# Reshaping a nanobody against an ACT domain

On this ACT domain-containing protein from Sphingomonadales, the nanobody covers several strands and the helix beside them, a surface that mixes hydrophobic and charged side chains. All structures and binding outcomes here are computed, not measured.

Target sequence: MTDRITIEYTPNEGATLRLLGLIERRGFRITAISMAEAAGGRHAALTLDLSARGGARALDTLGLQLRRLSDVQWVGAAPRAQLGRHLGEAA

Starting nanobody: QVQLQESGGGLVQAGGSLRLSCAASGGDFSRYVMGWFRQAPGKEREFVAASGRFGPNTYYADSVRGRFTISRDNAKNTVYLEMNSLKPEDTAVYYCAAGRRFYFLSGPQFEPEFWGQGTQVTVSS

Numbering is sequential along each chain, without an antibody scheme. At the outset, the binder's CDR2 loop lies near the target's Glu8, His43 and Trp74, while CDR3 follows the target strand containing Val75 and reaches Asp60 and Arg67 on the helix. Each mutant carries replacements in the binder and is compared with the incumbent, the best design so far.

## 1. Should Ser51Ala go into the affinity-maturation round?

It is optional, as predicted binding is about the same. Serine and alanine at this CDR2 position both just graze the target's Trp74, so the hydroxyl appears to contribute little. The starting design remains the incumbent.

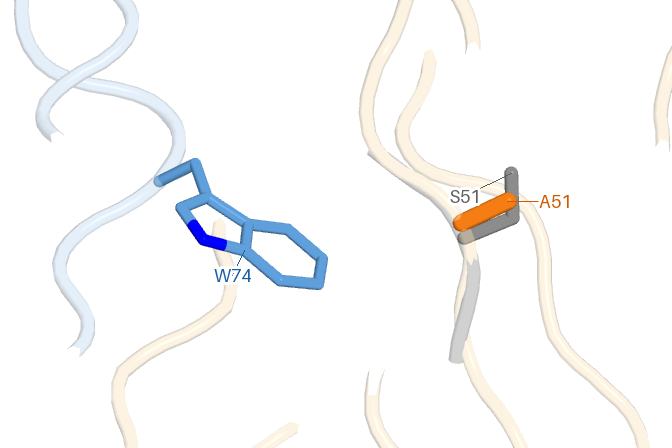
Ser51Ala near Trp74, with the old side chain gray, the new one orange and target residues blue. Each close-up shows one of several predicted models, with close polar atoms joined by dashes; the text counts only contacts that most of the models share.

## 2. Do Ser51Tyr and Leu105Tyr compromise recognition of the target?

Yes, predicted recognition suffers, and neither is kept. Leu105 in CDR3 normally nestles among the target's Leu59, Gly63, Val75 and Ala77. The mutant cannot be placed reliably, so its contacts are unknown. Either tyrosine could be too bulky for its site.

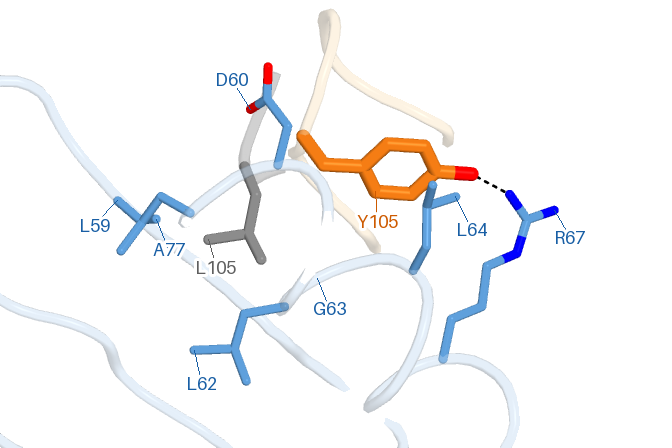
Leu105Tyr beside the target's Leu59, Gly63, Leu64 and Ala77.

## 3. Is the Gly52Tyr mutant worth pursuing for binding?

No, it is predicted to bind worse and is dropped. Gly52 in CDR2 skims the target's Glu8 and Trp74, and with tyrosine there no dependable bound arrangement emerges. The loop may need glycine's small size or its backbone freedom.

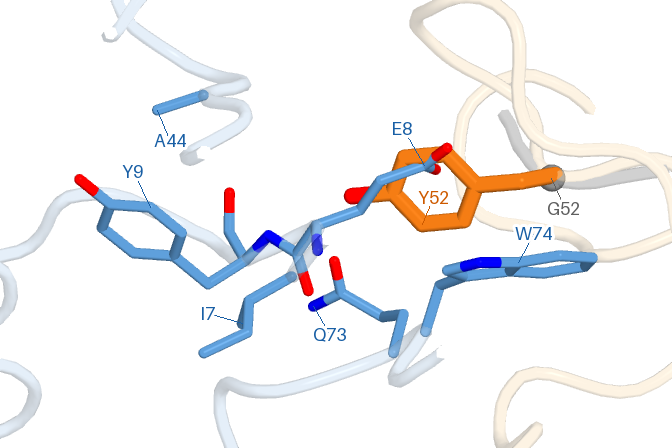
Gly52Tyr laid onto the earlier design's pose, near the target's Glu8, Gln73 and Trp74.

## 4. Would Pro56Glu and Arg101Lys strengthen the binder's grip?

Yes, modelled binding strengthens, and this mutant becomes the incumbent. In CDR3, Arg101 hydrogen-bonds to the backbone of the target's Arg67, whereas lysine also reaches the backbone of Leu69 and Val72. Its compact ammonium group plausibly suits the carbonyls at the helix end.

In CDR2, Pro56 has no lasting contact. Glutamate gains a hydrogen bond to the target's His43 but sits near the like-charged Glu8. The two replacements' contributions cannot be separated.

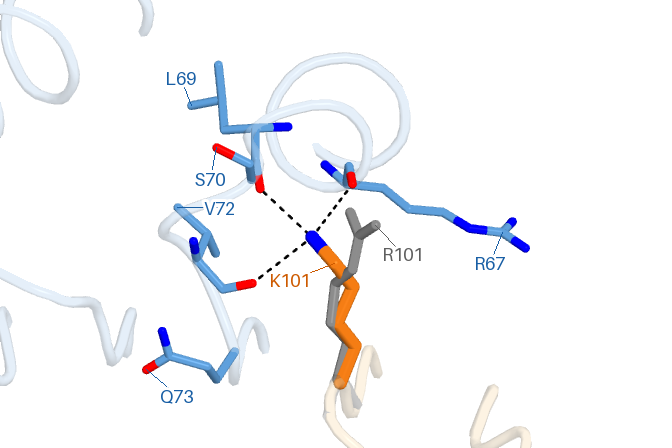
Arg101Lys beside the target's Arg67, Leu69 and Val72.

## 5. Should Ser51Ala, Gly52Ile and Phe104Arg go into affinity maturation?

No, they seem to undermine predicted binding severely. In the incumbent, Phe104 of CDR3 pairs its backbone with the target's Val75 and leans on Ala77; the mutant has no trustworthy placement. Ser51Ala was harmless alone, so suspicion falls on crowding by Ile52 or on arginine's charge beside a nonpolar patch.

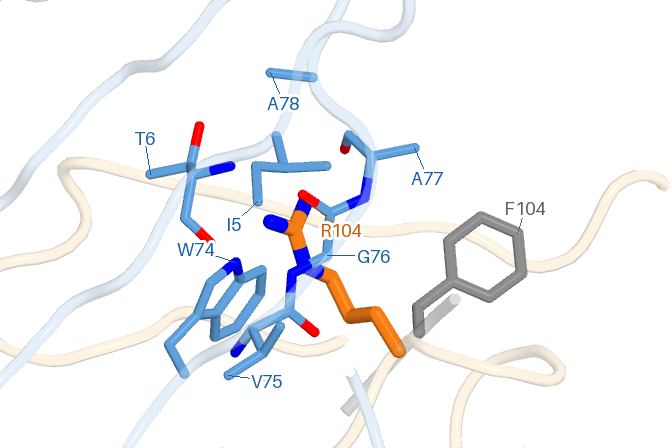
Phe104Arg laid onto the earlier design's pose, by the target's Val75, Gly76 and Ala77.

## 6. Do Phe54Pro and Tyr59Leu compromise recognition?

Yes, computed recognition is badly compromised, and the incumbent stays. In CDR2, Phe54 covers the target's Ala38, Ala39 and His43, while Tyr59 rests against Trp74. How the mutant would sit is unresolved. Losing these broad aromatic surfaces is a plausible cause, and proline may also distort the loop.

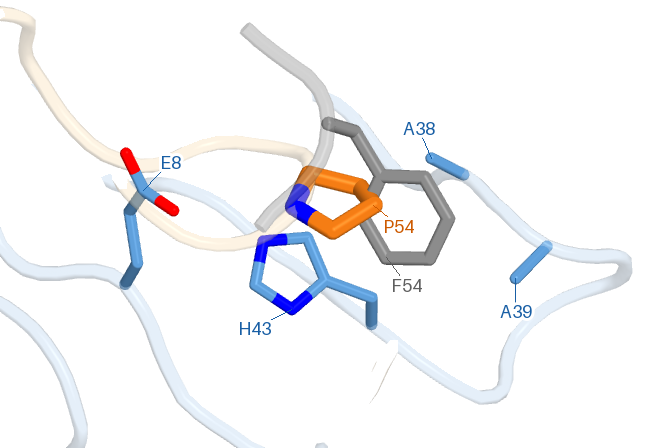
Phe54Pro laid onto the earlier design's pose, near the target's Ala38, Ala39 and His43.

## 7. Is Phe104Gly worth pursuing for binding?

Yes, it is expected to bind better and takes over as incumbent. Glycine preserves the backbone pairing with the target's Val75 but gives up the ring's contact with Ala77. The binder's Glu111 also loses a salt bridge to the target's Arg67. These losses do not explain the gain; perhaps glycine lets the loop settle with less strain.

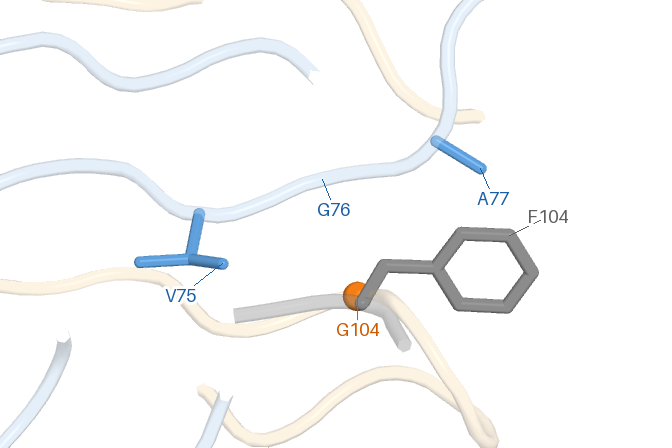
Phe104Gly alongside the target's Val75, Gly76 and Ala77.

## 8. Would Gly52Leu and Thr58Val strengthen the grip?

No, the predicted grip is far weaker, and both are discarded. The original CDR2 residues only brush the target's Trp74, and Gly52 also its Glu8. No credible complex emerges for the mutant. Since valine resembles threonine in shape, filling position 52 is the likelier problem, though this pair cannot prove it.

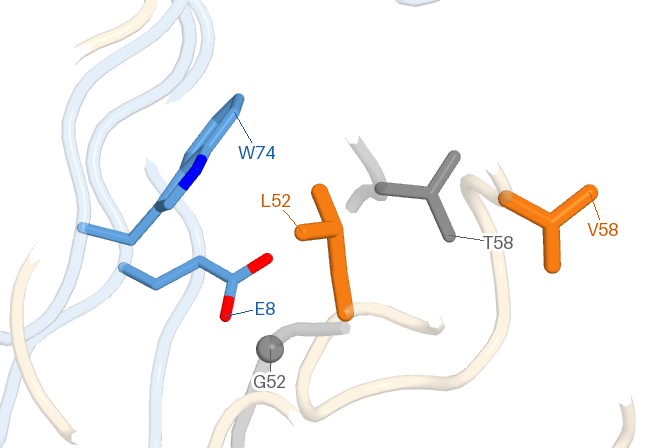
Gly52Leu and Thr58Val near the target's Glu8 and Trp74.

## 9. Should Arg53Ser, Glu56Ser and Phe102Leu go into affinity maturation?

No, modelled binding falls sharply, so none advances. Serine at CDR2 position 53 hydrogen-bonds to the target's Glu8 but lacks arginine's bonds to His43 and Gln73. Ser56 has no stable contact. In CDR3, Leu102 retains phenylalanine's backbone pairing with the target's Gln73 and Val75 and still meets Trp74.

The binder shifts, bringing CDR1 against the target's Arg42 and His43. These new contacts apparently cannot make up for what is lost.

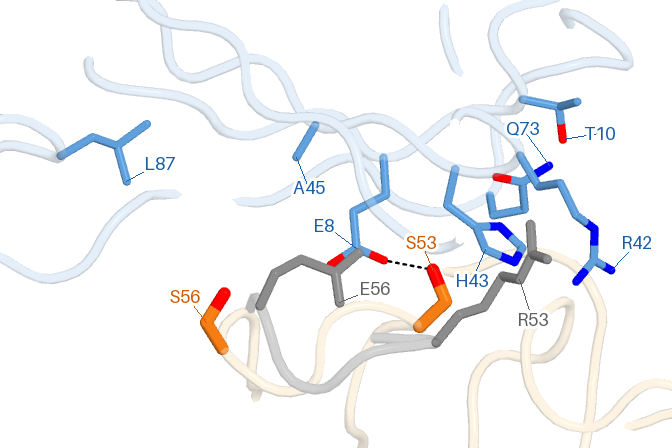
Arg53Ser and Glu56Ser near the target's Glu8, His43 and Gln73.

## 10. Do Ala50Trp and Arg53Leu compromise recognition?

Yes, predicted recognition drops steeply, and the incumbent holds. Leu53 still lies against the target's His43 and Gln73, but its hydrocarbon side chain cannot hydrogen-bond to them. Trp50 in CDR2 meets the target's Trp74, as alanine does, with much more bulk to accommodate. Either the missing polar bonds or crowding could be responsible.

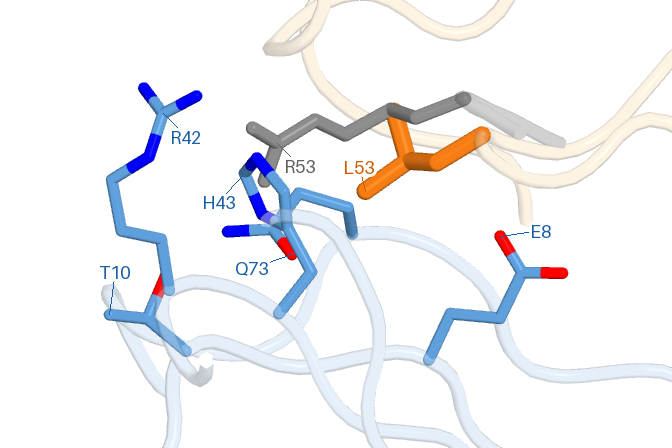
Arg53Leu among the target's Glu8, His43 and Gln73.

## 11. Is the Glu56His and Tyr103Met mutant worth pursuing?

Yes, computed binding improves, making it the incumbent. His56 gives up the hydrogen bond to the target's His43 but removes the negative charge near Glu8, which may relieve repulsion.

In CDR3, Tyr103 bonds to the backbone of the target's Asp60 and contacts Gly63, Leu64, Arg67 and Val75. Flexible, nonpolar methionine keeps Arg67 and Val75 and exchanges the rest for Leu66. The binder's Glu111 also regains its salt bridge. Either replacement could account for the gain.

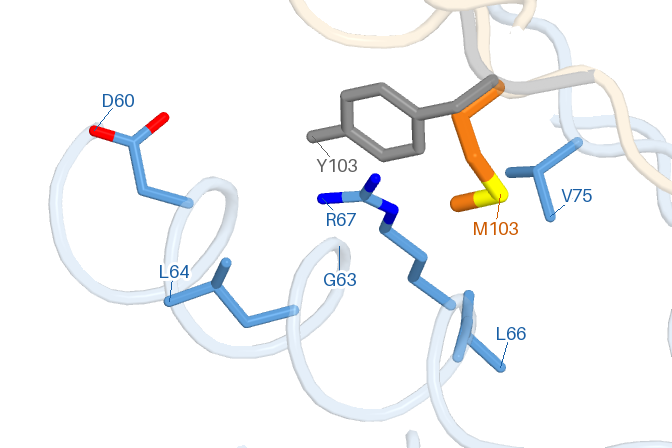
Tyr103Met beside the target's Leu66, Arg67 and Val75.

## 12. Would Tyr59Phe and Glu111Asp strengthen the grip?

No, predicted binding stays roughly where it was, so the incumbent is retained. Phe59 meets the target's Trp74 as tyrosine does, suggesting that the hydroxyl is dispensable. The shorter Asp111 in CDR3 loses the salt bridge to the target's Arg67, which therefore seems inessential, unless the effects cancel.

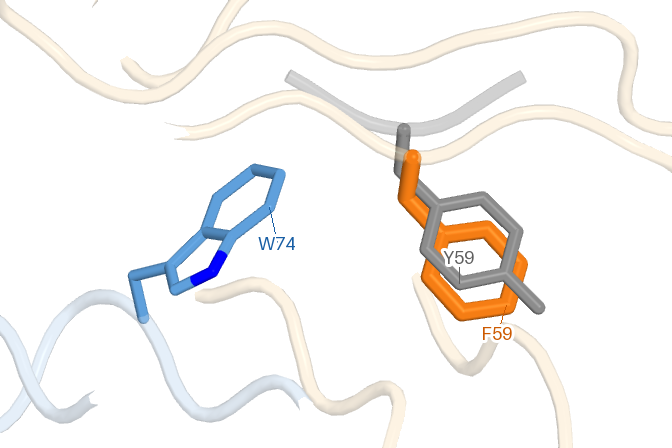
Tyr59Phe next to the target's Trp74.

## 13. Should Met103Ala and Gly104Ser go into affinity maturation?

No, they are expected to undermine binding heavily. Ala103 still touches the target's Arg67 but no longer reaches Leu66 or Val75, while Ser104 maintains the backbone pairing with Val75. The binder's Ser106 and Glu111 also lose their bonds to the target's Asp60 and Arg67. An underfilled groove between helix and strand is a likely cause, although serine may contribute.

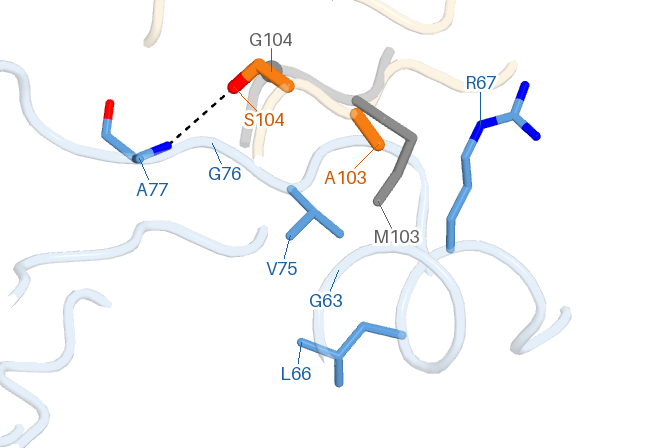
Met103Ala and Gly104Ser near the target's Leu66, Arg67 and Val75.

## 14. Do Arg53Thr and Asn57Tyr compromise recognition?

Yes, modelled recognition declines, and both are set aside. Thr53 hydrogen-bonds to the target's Glu8 but forfeits arginine's bonds to His43 and Gln73. Also in CDR2, Tyr57 trades asparagine's bond to the target's Glu8 for one to Thr47 and adds contact with Ala45. Every mutant lacking Arg53 fares worse, which suggests its long polar reach matters, though it is never replaced alone.

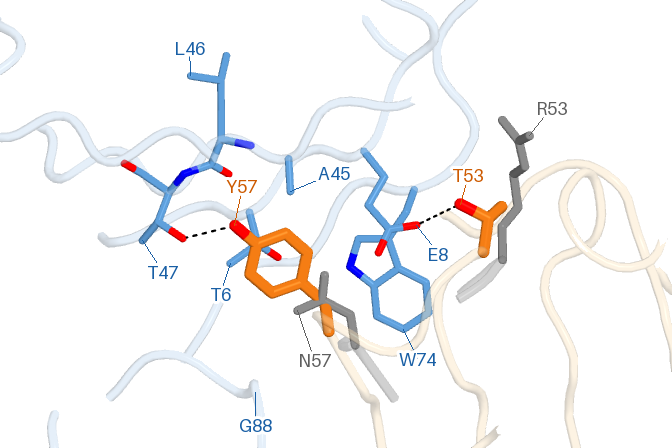
Asn57Tyr and Arg53Thr near the target's Glu8, Ala45, Thr47 and Trp74.

## 15. Is the Met103Phe, Leu105Gly and Phe110Tyr mutant worth pursuing?

Yes, it is predicted to bind better and becomes the incumbent. Phe103 leaves the target's Leu66 but spreads across Asp60, Gly63, Leu64, Arg67, Val75 and Ala77. Gly105 surrenders leucine's contacts with the target's Ile5 and its Val75 to Ala77 stretch, retaining only a light touch on Asp60 and Ala77. Tyr110, also in CDR3, grazes the target's Arg67, where phenylalanine has no persistent contact.

The binder shifts, and Gly104 extends its backbone pairing to the target's Ala77. Removing leucine may make room for the ring and let the backbones align, but no replacement is tested separately.

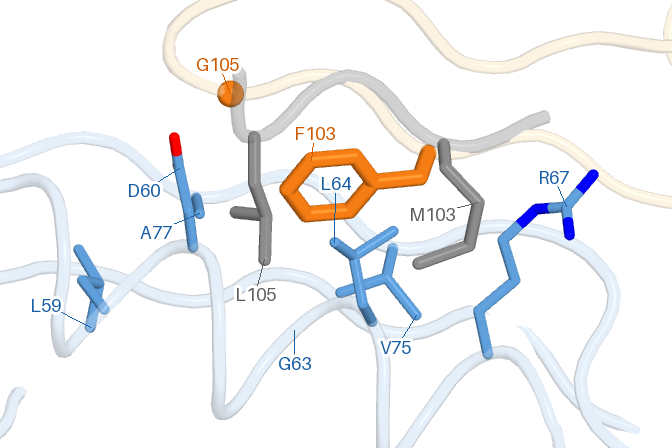
Met103Phe and Leu105Gly by the target's Asp60, Leu64, Arg67, Val75 and Ala77.

## 16. Would Lys101Asn and Gly104Leu strengthen the grip?

No, the computed grip weakens drastically, and the incumbent stands. The mutant's position on the target is too uncertain to give contacts. Asparagine is probably too short to reach the target carbonyls that lysine binds, and leucine may disturb the backbone pairing with the target's Val75 and Ala77.

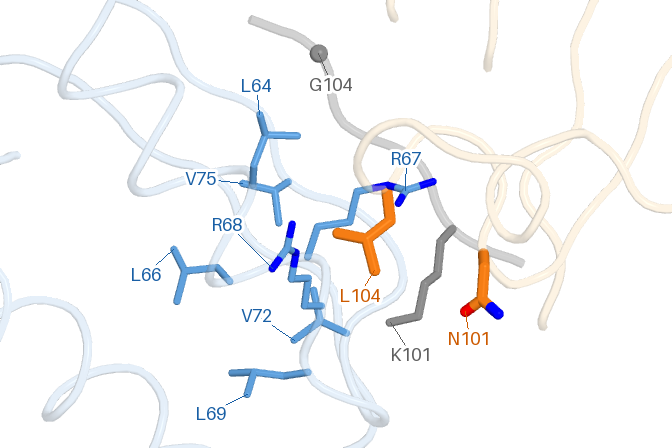
Gly104Leu and Lys101Asn laid onto the earlier design's pose, near the target's Arg67, Leu69, Val72 and Val75.

## 17. Should Gly52His, Phe54Ser and Arg100Asn go into affinity maturation?

No, predicted binding is far worse, and no convincing complex emerges. Arg100 in CDR3 only skims the target's Gln73 to begin with. The likelier liabilities are histidine's bulk at position 52 and the loss of Phe54's ring against the target's Ala38, Ala39 and His43.

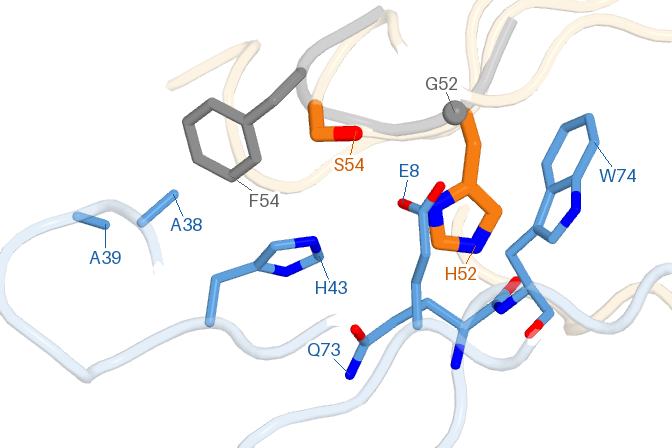
Gly52His and Phe54Ser laid onto the earlier design's pose, near the target's Glu8, Ala38, His43 and Trp74.

## What does this target want from a binder?

The best design overall is mutant 15, which differs from the start by Pro56His, Arg101Lys, Tyr103Phe, Phe104Gly, Leu105Gly and Phe110Tyr. It is predicted to bind far better, with a confidently modelled interface.

Final nanobody: QVQLQESGGGLVQAGGSLRLSCAASGGDFSRYVMGWFRQAPGKEREFVAASGRFGHNTYYADSVRGRFTISRDNAKNTVYLEMNSLKPEDTAVYYCAAGRKFFGGSGPQYEPEFWGQGTQVTVSS

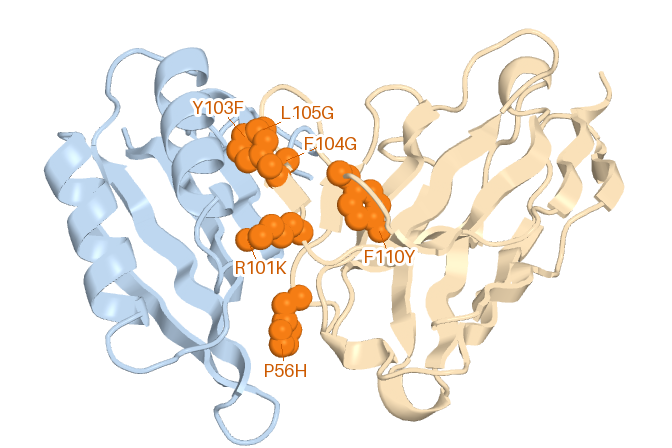
The final complex, with the target pale blue, the binder pale orange and side chains that differ from the start as orange spheres.

The predictions favor a CDR3 whose backbone, at positions 102 and 104, pairs with the target's Gln73, Val75 and Ala77. They favor Lys101 for the carbonyls at the helix end, a large hydrophobic residue at 103 between helix and strand, and glycine at 104. Glycine at 105 works in the company of Phe103, and Ser106 hydrogen-bonds to the target's Asp60.

Elsewhere, the favored binder surrounds the target's Trp74 with Val33, Ala50, Phe102 and an aromatic ring at 59. It keeps Arg53 for the target's His43 and Gln73, Phe54 over Ala38 and Ala39, and Asn57 for Glu8.

The predictions argue against bulk at position 52 and, less certainly because those replacements came in combination, against losing Arg53, Phe54 or Lys101, shrinking 103 to alanine, or restoring a side chain at 104. The Tyr59 hydroxyl and the Glu111 salt bridge appear less important.